The target was a CheW-like domain-containing protein from Moraxellaceae.

Target sequence: MAARGFIELLRLADYGRQRQQGGQENQNTRWSGIAFRFAGYQFVAPLGEVAEVMPVPGSTTIPSAKSWMRGLANVRGRLLPLTDLALFLDLPETEVTRLSKVMIVDQPTNYGGVIVDQVMGIHHFNKQSYFSSNAQLPDALAQYTSGYFERHGQQWHVFLFSKLIQDQAYLNASA

Starting minibinder sequence: GPEALLQNLKEQVIRLFKMYPAKSHLKIGKLLEKILRQQLRDAGYSEEEVDEYAEKLKAFYKKELEKGKEAEAAANQ

A model of the two together, with the target as the first chain:
């Protein structure tokens, strides 16, 4: 998977900056994740939670499945269930646009793709800016977050895809 | 090898059949059969070998499909 090779590139880049900057303290206080937007909120997923990010692929619809199950996509020989997260959470339906991406979660317990509104790449945060409160989120979203980072007056909510794909409501797409 | 591919597709059958209603299981099985055939062809196996493994996968998901029909019938009693 590209995630392991990507992590090694991050380590190499971080090591180079550290040597160039004379040993600044950034490596022990830095947290990194994949930043994305969904439903008007800003999120960041821990790097280990997302296996791949890709454009929304074509999929085959499955009759009698829940409305939030957009379909099954063939991703290199594995059928990837595509989740419309807004419909799953009973939020207003979001449009799939050219900015939309699929966050692929590949864990021993489950394999699935979640459509989000935009992915902004890897963002870095100071661990000391983390707060374990989710009071600024609707309960539907808060249940899958651990807290948020504050950066430049904005909140970046830590979204745990592992919690989503282990939820019994997610595991049953039968209508 | 081809046994590993077959096992992978069988595992996908189990996972997806748990997630989706019995009405859709045949369609899912056929999608996975098409994937197995294409992967074996891409790996250079003969059509005879492709057919052999595809029939094994078909037998597997047909058996799982019949379990679903029996469970649905029991729940409706």
């Amino acid at each position: 998977m590209a995630a392991r090779g990507f992590i090694e590139l991050l380590r190499l880049a971080d090591y180079g900056r550290q040597r160039q900057q004379g040993g600044q303290e950034n490596q022990n206080t830095r947290w990194s994740g994949i930043a994305f937007r969904f439903a008007g909120y800003q999120f960041v997923a821990p790097l280990g939670e997302v296996a791949e990010v890709m454009p929304v692929p074509g999929s085959t619809t499955i009759p009698s499945a829940k409305s939030w199950m957009r379909g099954l996509a063939n991703v290199r020989g594995r059928l990837l269930p595509l989740t419309d997260l807004a419909l799953f959470l009973d939020l207003p339906e979001t449009e799939v646009t050219r900015l939309s991406k699929v966050m692929i979660v590949d864990q021993p317990t489950n394999y699935g793709g979640v459509i989000v509104d935009q992915v902004m790449g890897i963002h870095h945060f100071n661990k000391q800016s983390y707060f374990s409160s989710n009071a600024q989120l609707p309960d539907a979203l808060a249940q899958y977050t651990s807290g948020y980072f504050e950066r430049h007056g904005q909140q970046w909510h830590v979204f745990l895809f592992s919690k989503l794909i282990q939820d019994q409501a997610y595991l049953n797409a039968s209508a | 090898g081809p046994e590993a591919l077959l096992q992978n597709l069988k595992e996908q059958v189990i996972r997806l059949f748990k997630m989706y209603p019995a009405k859709s299981h045949l369609k899912i099985g056929k999608l996975l059969e098409k994937i197995l055939r294409q992967q074996l062809r891409d790996a250079g196996y003969s059509e005879e070998e492709v057919d052999e493994y595809a029939e094994k996968l078909k037998a597997f998901y047909k058996k799982e499909l019949e379990k679903g029909k029996e469970a649905e019938a029991a729940a409706n009693q």

All structures and binding effects described here were predicted by computation rather than measured in a laboratory.

## Variant L32->M

Binder L32, in the second helix, lay against target L79. With L32->M, predicted binding was far inferior to that of the starting design, which remained the working design. Methionine still met L79, and binder L16 gained contact with target L72. These contacts did not explain the loss, although branched leucine may have fitted better than a more flexible chain.

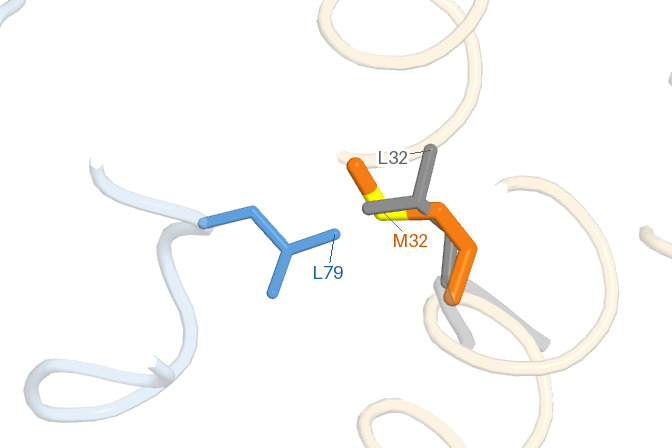
L32->M beside target L79, with the old side chain in gray, the new one in orange and the target in blue. In every panel, a dashed line is a polar contact in that particular model; the text counts only contacts that most of the models share.

## Variant K27->S

In the same helix, binder K27 formed a hydrogen bond to the backbone of target T61. The complex was predicted to be less stable with K27->S, and lysine was retained. Serine made no lasting contact, though binder S24 gained a hydrogen bond to the backbone of target P63. The new side chain was probably too short to engage this target loop.

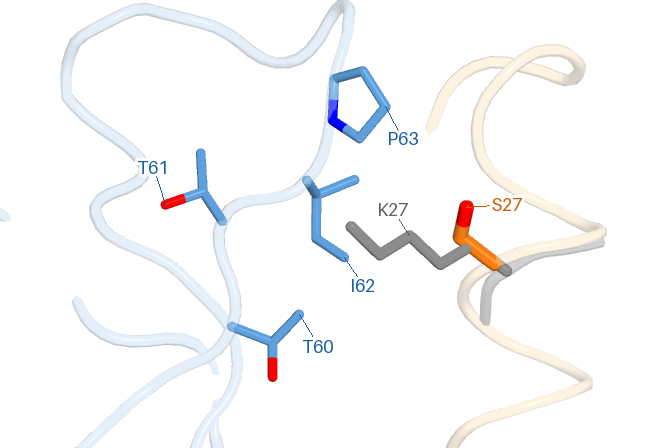
K27->S beside target T60, T61, I62 and P63.

## Variant I28->G

Binder I28, also in the second helix, rested on target L72. The I28->G variant was expected to bind much less avidly than the working design. Glycine only grazed target L72 and L79. Binder L31 picked up contact with L72, but binder M19 lost its packing and backbone hydrogen bond with target A173, and binder Y20 left target A65. Removing the side chain probably opened a cavity and loosened the surrounding interface.

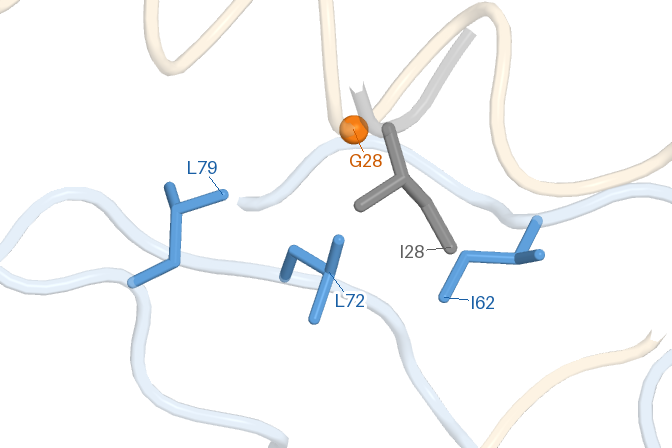
I28->G with target I62, L72 and L79.

## Variant R15->E

Binder R15, in the first helix, placed its positive charge near that of target R78. The charge reversal R15->E was classed as reducing predicted affinity. Glutamate formed neither a salt bridge with R78 nor any other stable contact with the target. The contacts left the decline unexplained, but they showed that a nearby opposite charge need not become a partner.

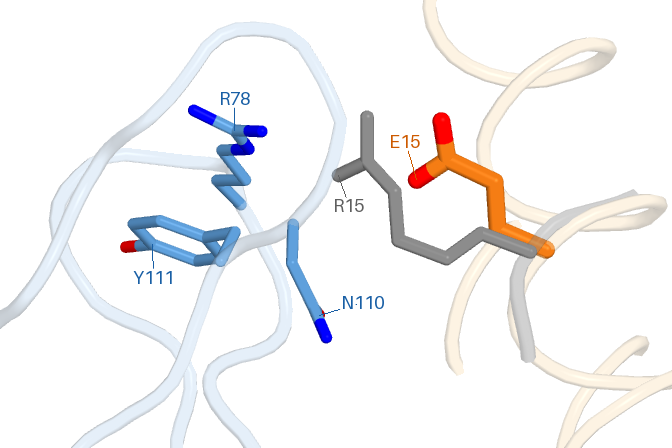
R15->E near target R78, N110 and Y111.

## Variant Y20->R

From the loop between the first two helices, binder Y20 contacted target I62, A65, M69, L72 and A173. When Y20->R was made, predicted binding fell sharply. The variant could not be placed reliably on the target. A flat aromatic ring presumably suited this nonpolar patch, whereas arginine would have brought a charge that is costly to shield from water.

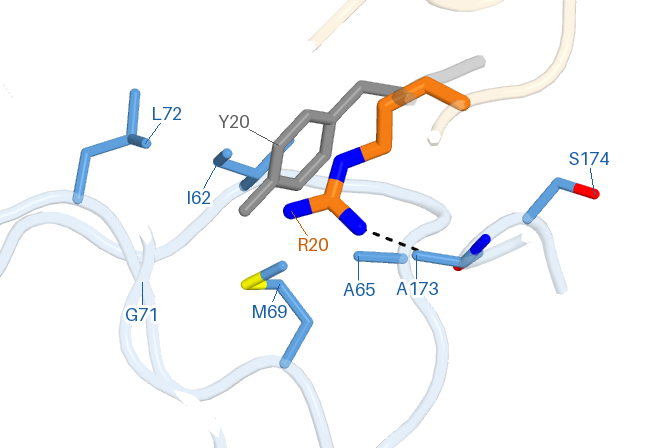
Y20->R among target I62, A65, M69, G71, L72, A173 and S174.

## Variant I28->N

The substitution I28->N put a polar amide in place of the binder isoleucine that lay on target L72. The variant's computed affinity sank far below that of the working design, and no dependable binding arrangement emerged. Asparagine is not much smaller than isoleucine, but a leucine side chain offers it no hydrogen-bonding partner. Together with the glycine result, this suggested a need for nonpolar bulk.

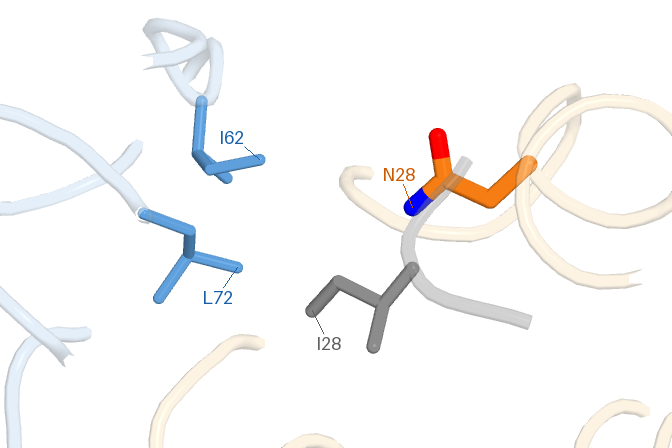
I28->N, laid onto the earlier design's pose, with target I62 and L72.

## Variant L32->K

In L32->K, lysine replaced the binder leucine that touched target L79. Set against the working design, the variant showed far inferior predicted binding. Its position on the target was uncertain. A charge probably sat poorly against L79, and since uncharged methionine had also fared badly, the shape of leucine seemed to matter as well.

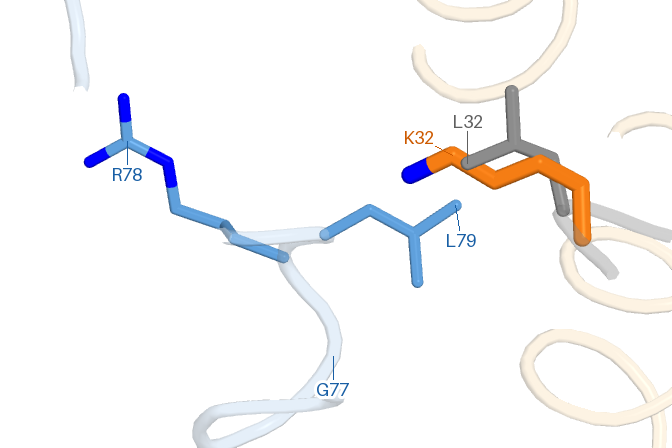
L32->K near target G77, R78 and L79.

## Variant Q12->A

Binder Q12, in the first helix, hydrogen-bonded to the backbone of target G77 and L79 and leaned on target R78. With Q12->A, the modelled complex was much less stable. Alanine had no persistent contact with the target. Its methyl group cannot form hydrogen bonds, so the substitution probably removed a polar anchor at the edge of the target strand.

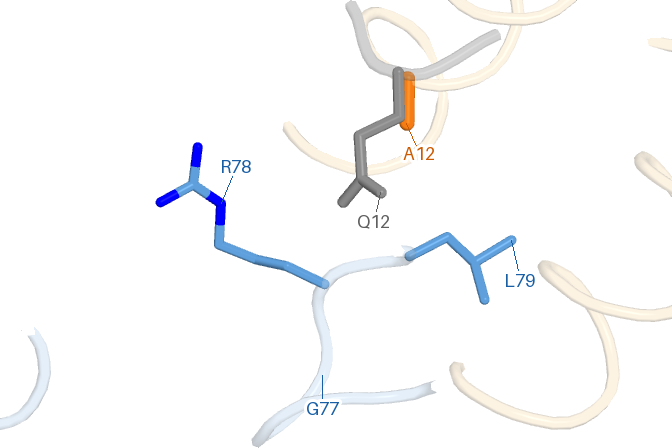
Q12->A facing target G77, R78 and L79.

## Variant Q12->W

The substitution Q12->W set a large aromatic group where the binder's glutamine had met target G77, R78 and L79. This variant was predicted to bind far less avidly than the working design. No trustworthy model of the complex was obtained. Tryptophan can donate a hydrogen bond, but its rigid rings were probably unable to approach the backbone as glutamine had.

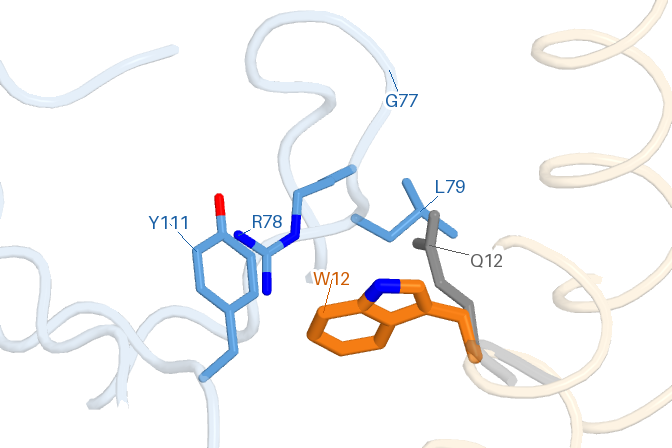
Q12->W, laid onto the earlier design's pose, with target G77, R78, L79 and Y111.

## Variant Q12->Y

With Q12->Y, a phenol replaced the binder amide that bonded to the backbone of target G77 and L79. The predicted effect was a large reduction in affinity, and the binding arrangement was again unresolved. A hydroxyl can both donate and accept hydrogen bonds, but at the tip of a ring it likely had the wrong reach and direction.

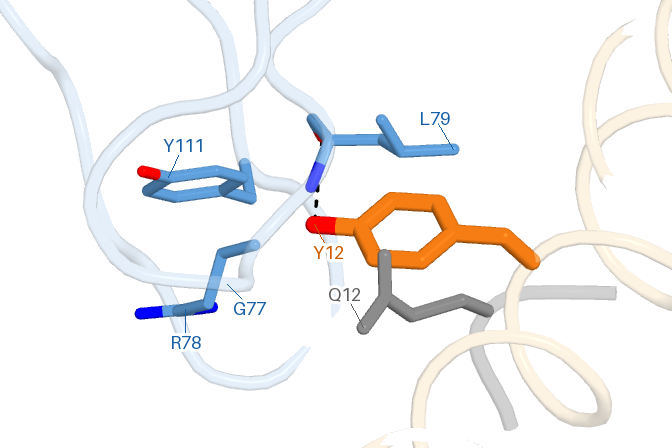
Q12->Y near target G77, R78, L79 and Y111.

## Variant Q12->R

The substitution Q12->R offered a longer, charged side chain to target G77, R78 and L79, the partners of binder Q12. Computed binding dropped steeply, so the starting sequence remained the working design. Arginine kept the hydrogen bond to G77 and the packing on R78, but lost the bond to L79 and brought like charges together. Binder Y20 also lost contact with target A65. The site appeared to favor the length and paired donor and acceptor of a neutral amide.

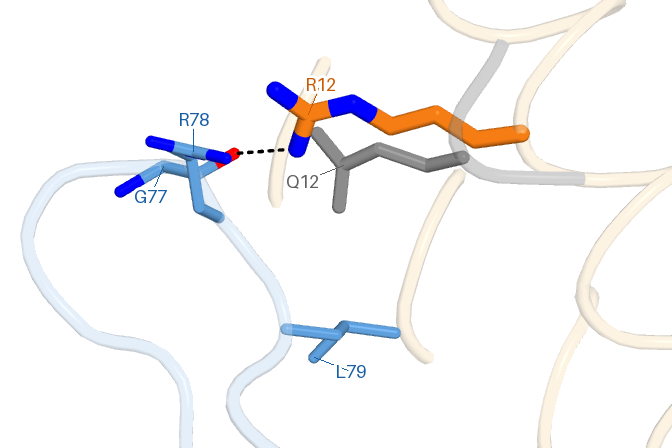
Q12->R beside target G77, R78 and L79.

## Variant H25->F

Binder H25, early in the second helix, had no consistent contact with the target. The predicted affinity of H25->F rose above that of the starting sequence, and this variant became the working design. Phenylalanine likewise stayed clear of the target, while neighboring binder S24 gained a hydrogen bond to the backbone of target P63. That bond had also appeared with K27->S, so it did not guarantee a gain. The benefit may have been indirect, arising from a better-ordered start to the helix.

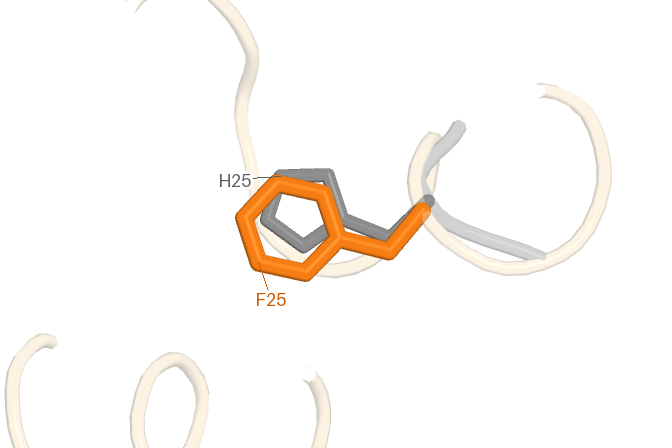
H25->F, with no target residue close enough to be drawn.

## Variant K27->I

In the new working design, binder K27 bonded to the backbone of target T61 and also touched target I62. Predicted binding with K27->I was essentially indistinguishable, and the substitution was not carried forward. Isoleucine gave up those interactions and settled against target P63. Nonpolar packing apparently made up for the hydrogen bond, an exchange that the smaller serine had not offered.

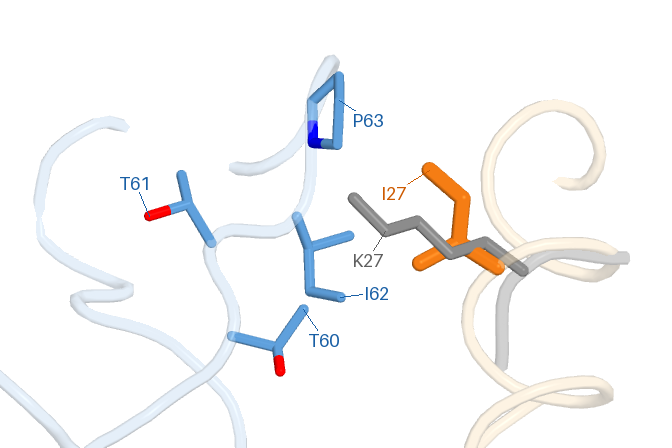
K27->I beside target T60, T61, I62 and P63.

## Variant Y20->F

The substitution Y20->F removed only the hydroxyl from the binder ring that lay among target I62, A65, M69, L72 and A173. The complex was predicted to be more stable, and Y20->F joined H25->F in the working design. Phenylalanine kept the same partners. Binder M19 gained contact with target W68, while binder R15 lost a hydrogen bond that it had made to the backbone of target L79 in the preceding design. As the arginine variant had suggested, this patch seemed to prefer a wholly nonpolar occupant.

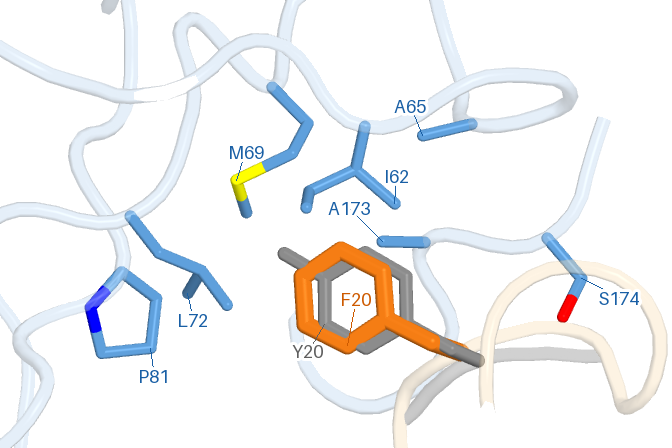
Y20->F among target I62, A65, M69, L72, P81, A173 and S174.

## Variant I14->P

Binder I14, in the first helix, did not engage the target. The I14->P variant was expected to bind about as well as the working design and was not adopted. Proline made no contact either. Binder R15 regained its hydrogen bond to the backbone of target L79, binder S24 touched target P63, and binder F20 exchanged target A65 for P81. These shifts may have balanced out, although proline's tendency to disrupt helices made the apparent tolerance worth treating cautiously.

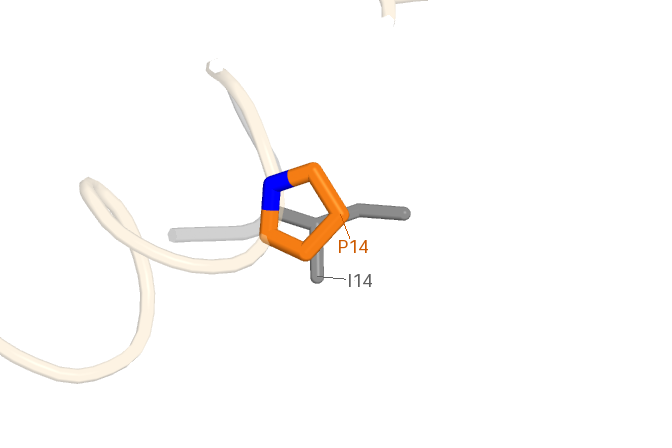
I14->P, with no target residue near enough to be shown.

## Variant E49->I

Binder E49 lay in the third helix and had no regular partner on the target. The substitution E49->I was classed as roughly neutral for predicted affinity, and glutamate was kept. Isoleucine found no partner either. The position was probably too remote from the interface for its charge to matter much.

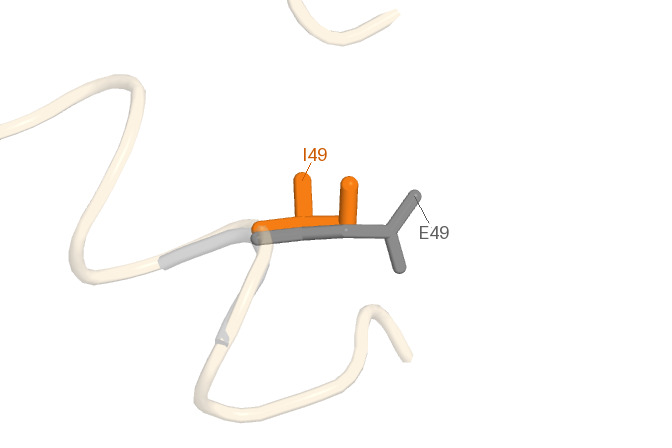
E49->I, with no target residue within drawing range.

## Variant L16->F

Binder L16, in the first helix, nestled against target L72 and L79. When L16->F was made, predicted binding went down, and leucine was retained. Phenylalanine kept those partners and reached target P81, while binder L31 gained contact with L72. However, binder M19 lost target W68 and P81, and binder Q12 no longer leaned on target R78. The larger ring seemed to gain its contact by displacing useful neighbors.

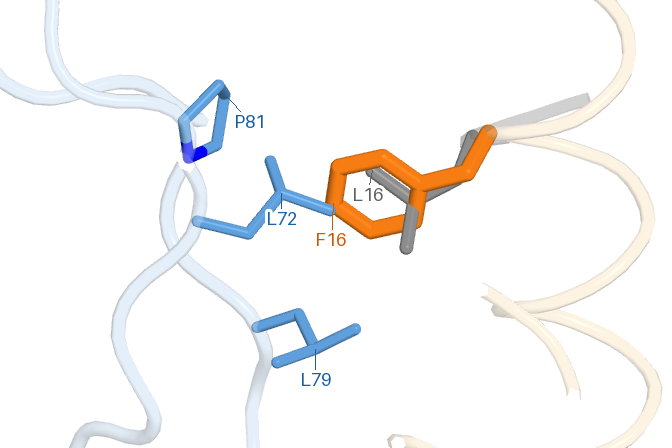
L16->F against target L72, L79 and P81.

## The final design and the target's preferences

The best design carried H25->F and Y20->F. Its complex was modelled with confidence, and its predicted binding was far better than that of the starting design.

Final sequence: GPEALLQNLKEQVIRLFKMFPAKSFLKIGKLLEKILRQQLRDAGYSEEEVDEYAEKLKAFYKKELEKGKEAEAAANQ

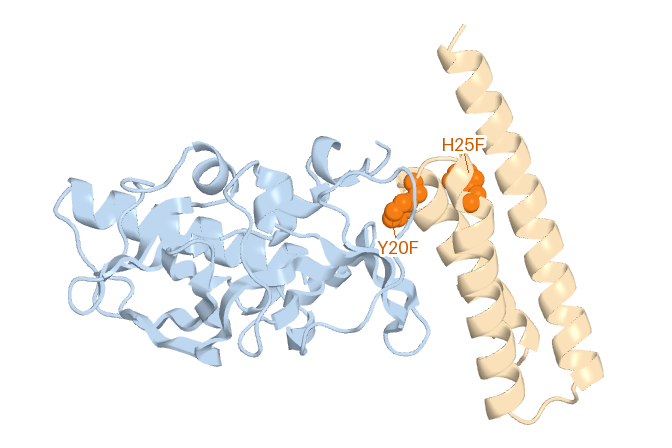
The whole final complex, with the target in pale blue, the binder in pale orange and the side chains that differ from the start as orange spheres.

The predictions favored a closely fitted nonpolar surface centered on target L72 and L79, with a polar anchor beside it. On the binder, this meant glutamine at position 12 to bond with the backbone of target G77 and L79, leucine at 16 and 32, isoleucine at 28, and phenylalanine at 20 for the patch around target I62, A65 and M69. Binder M19, P21, K23, L31 and I35 completed the modelled interface but were not varied.

At the margin, binder position 27 accepted lysine or isoleucine, either able to reach the target loop from T61 to P63, and phenylalanine was favored at 25 without touching the target. The predictions argued against replacing Q12, shortening K27 to serine, or reversing the charge of R15 merely because target R78 lay close. Within the nonpolar core, they disfavored cavities, polar or charged groups, and even hydrophobic replacements of a different shape, such as phenylalanine at 16 or methionine at 32.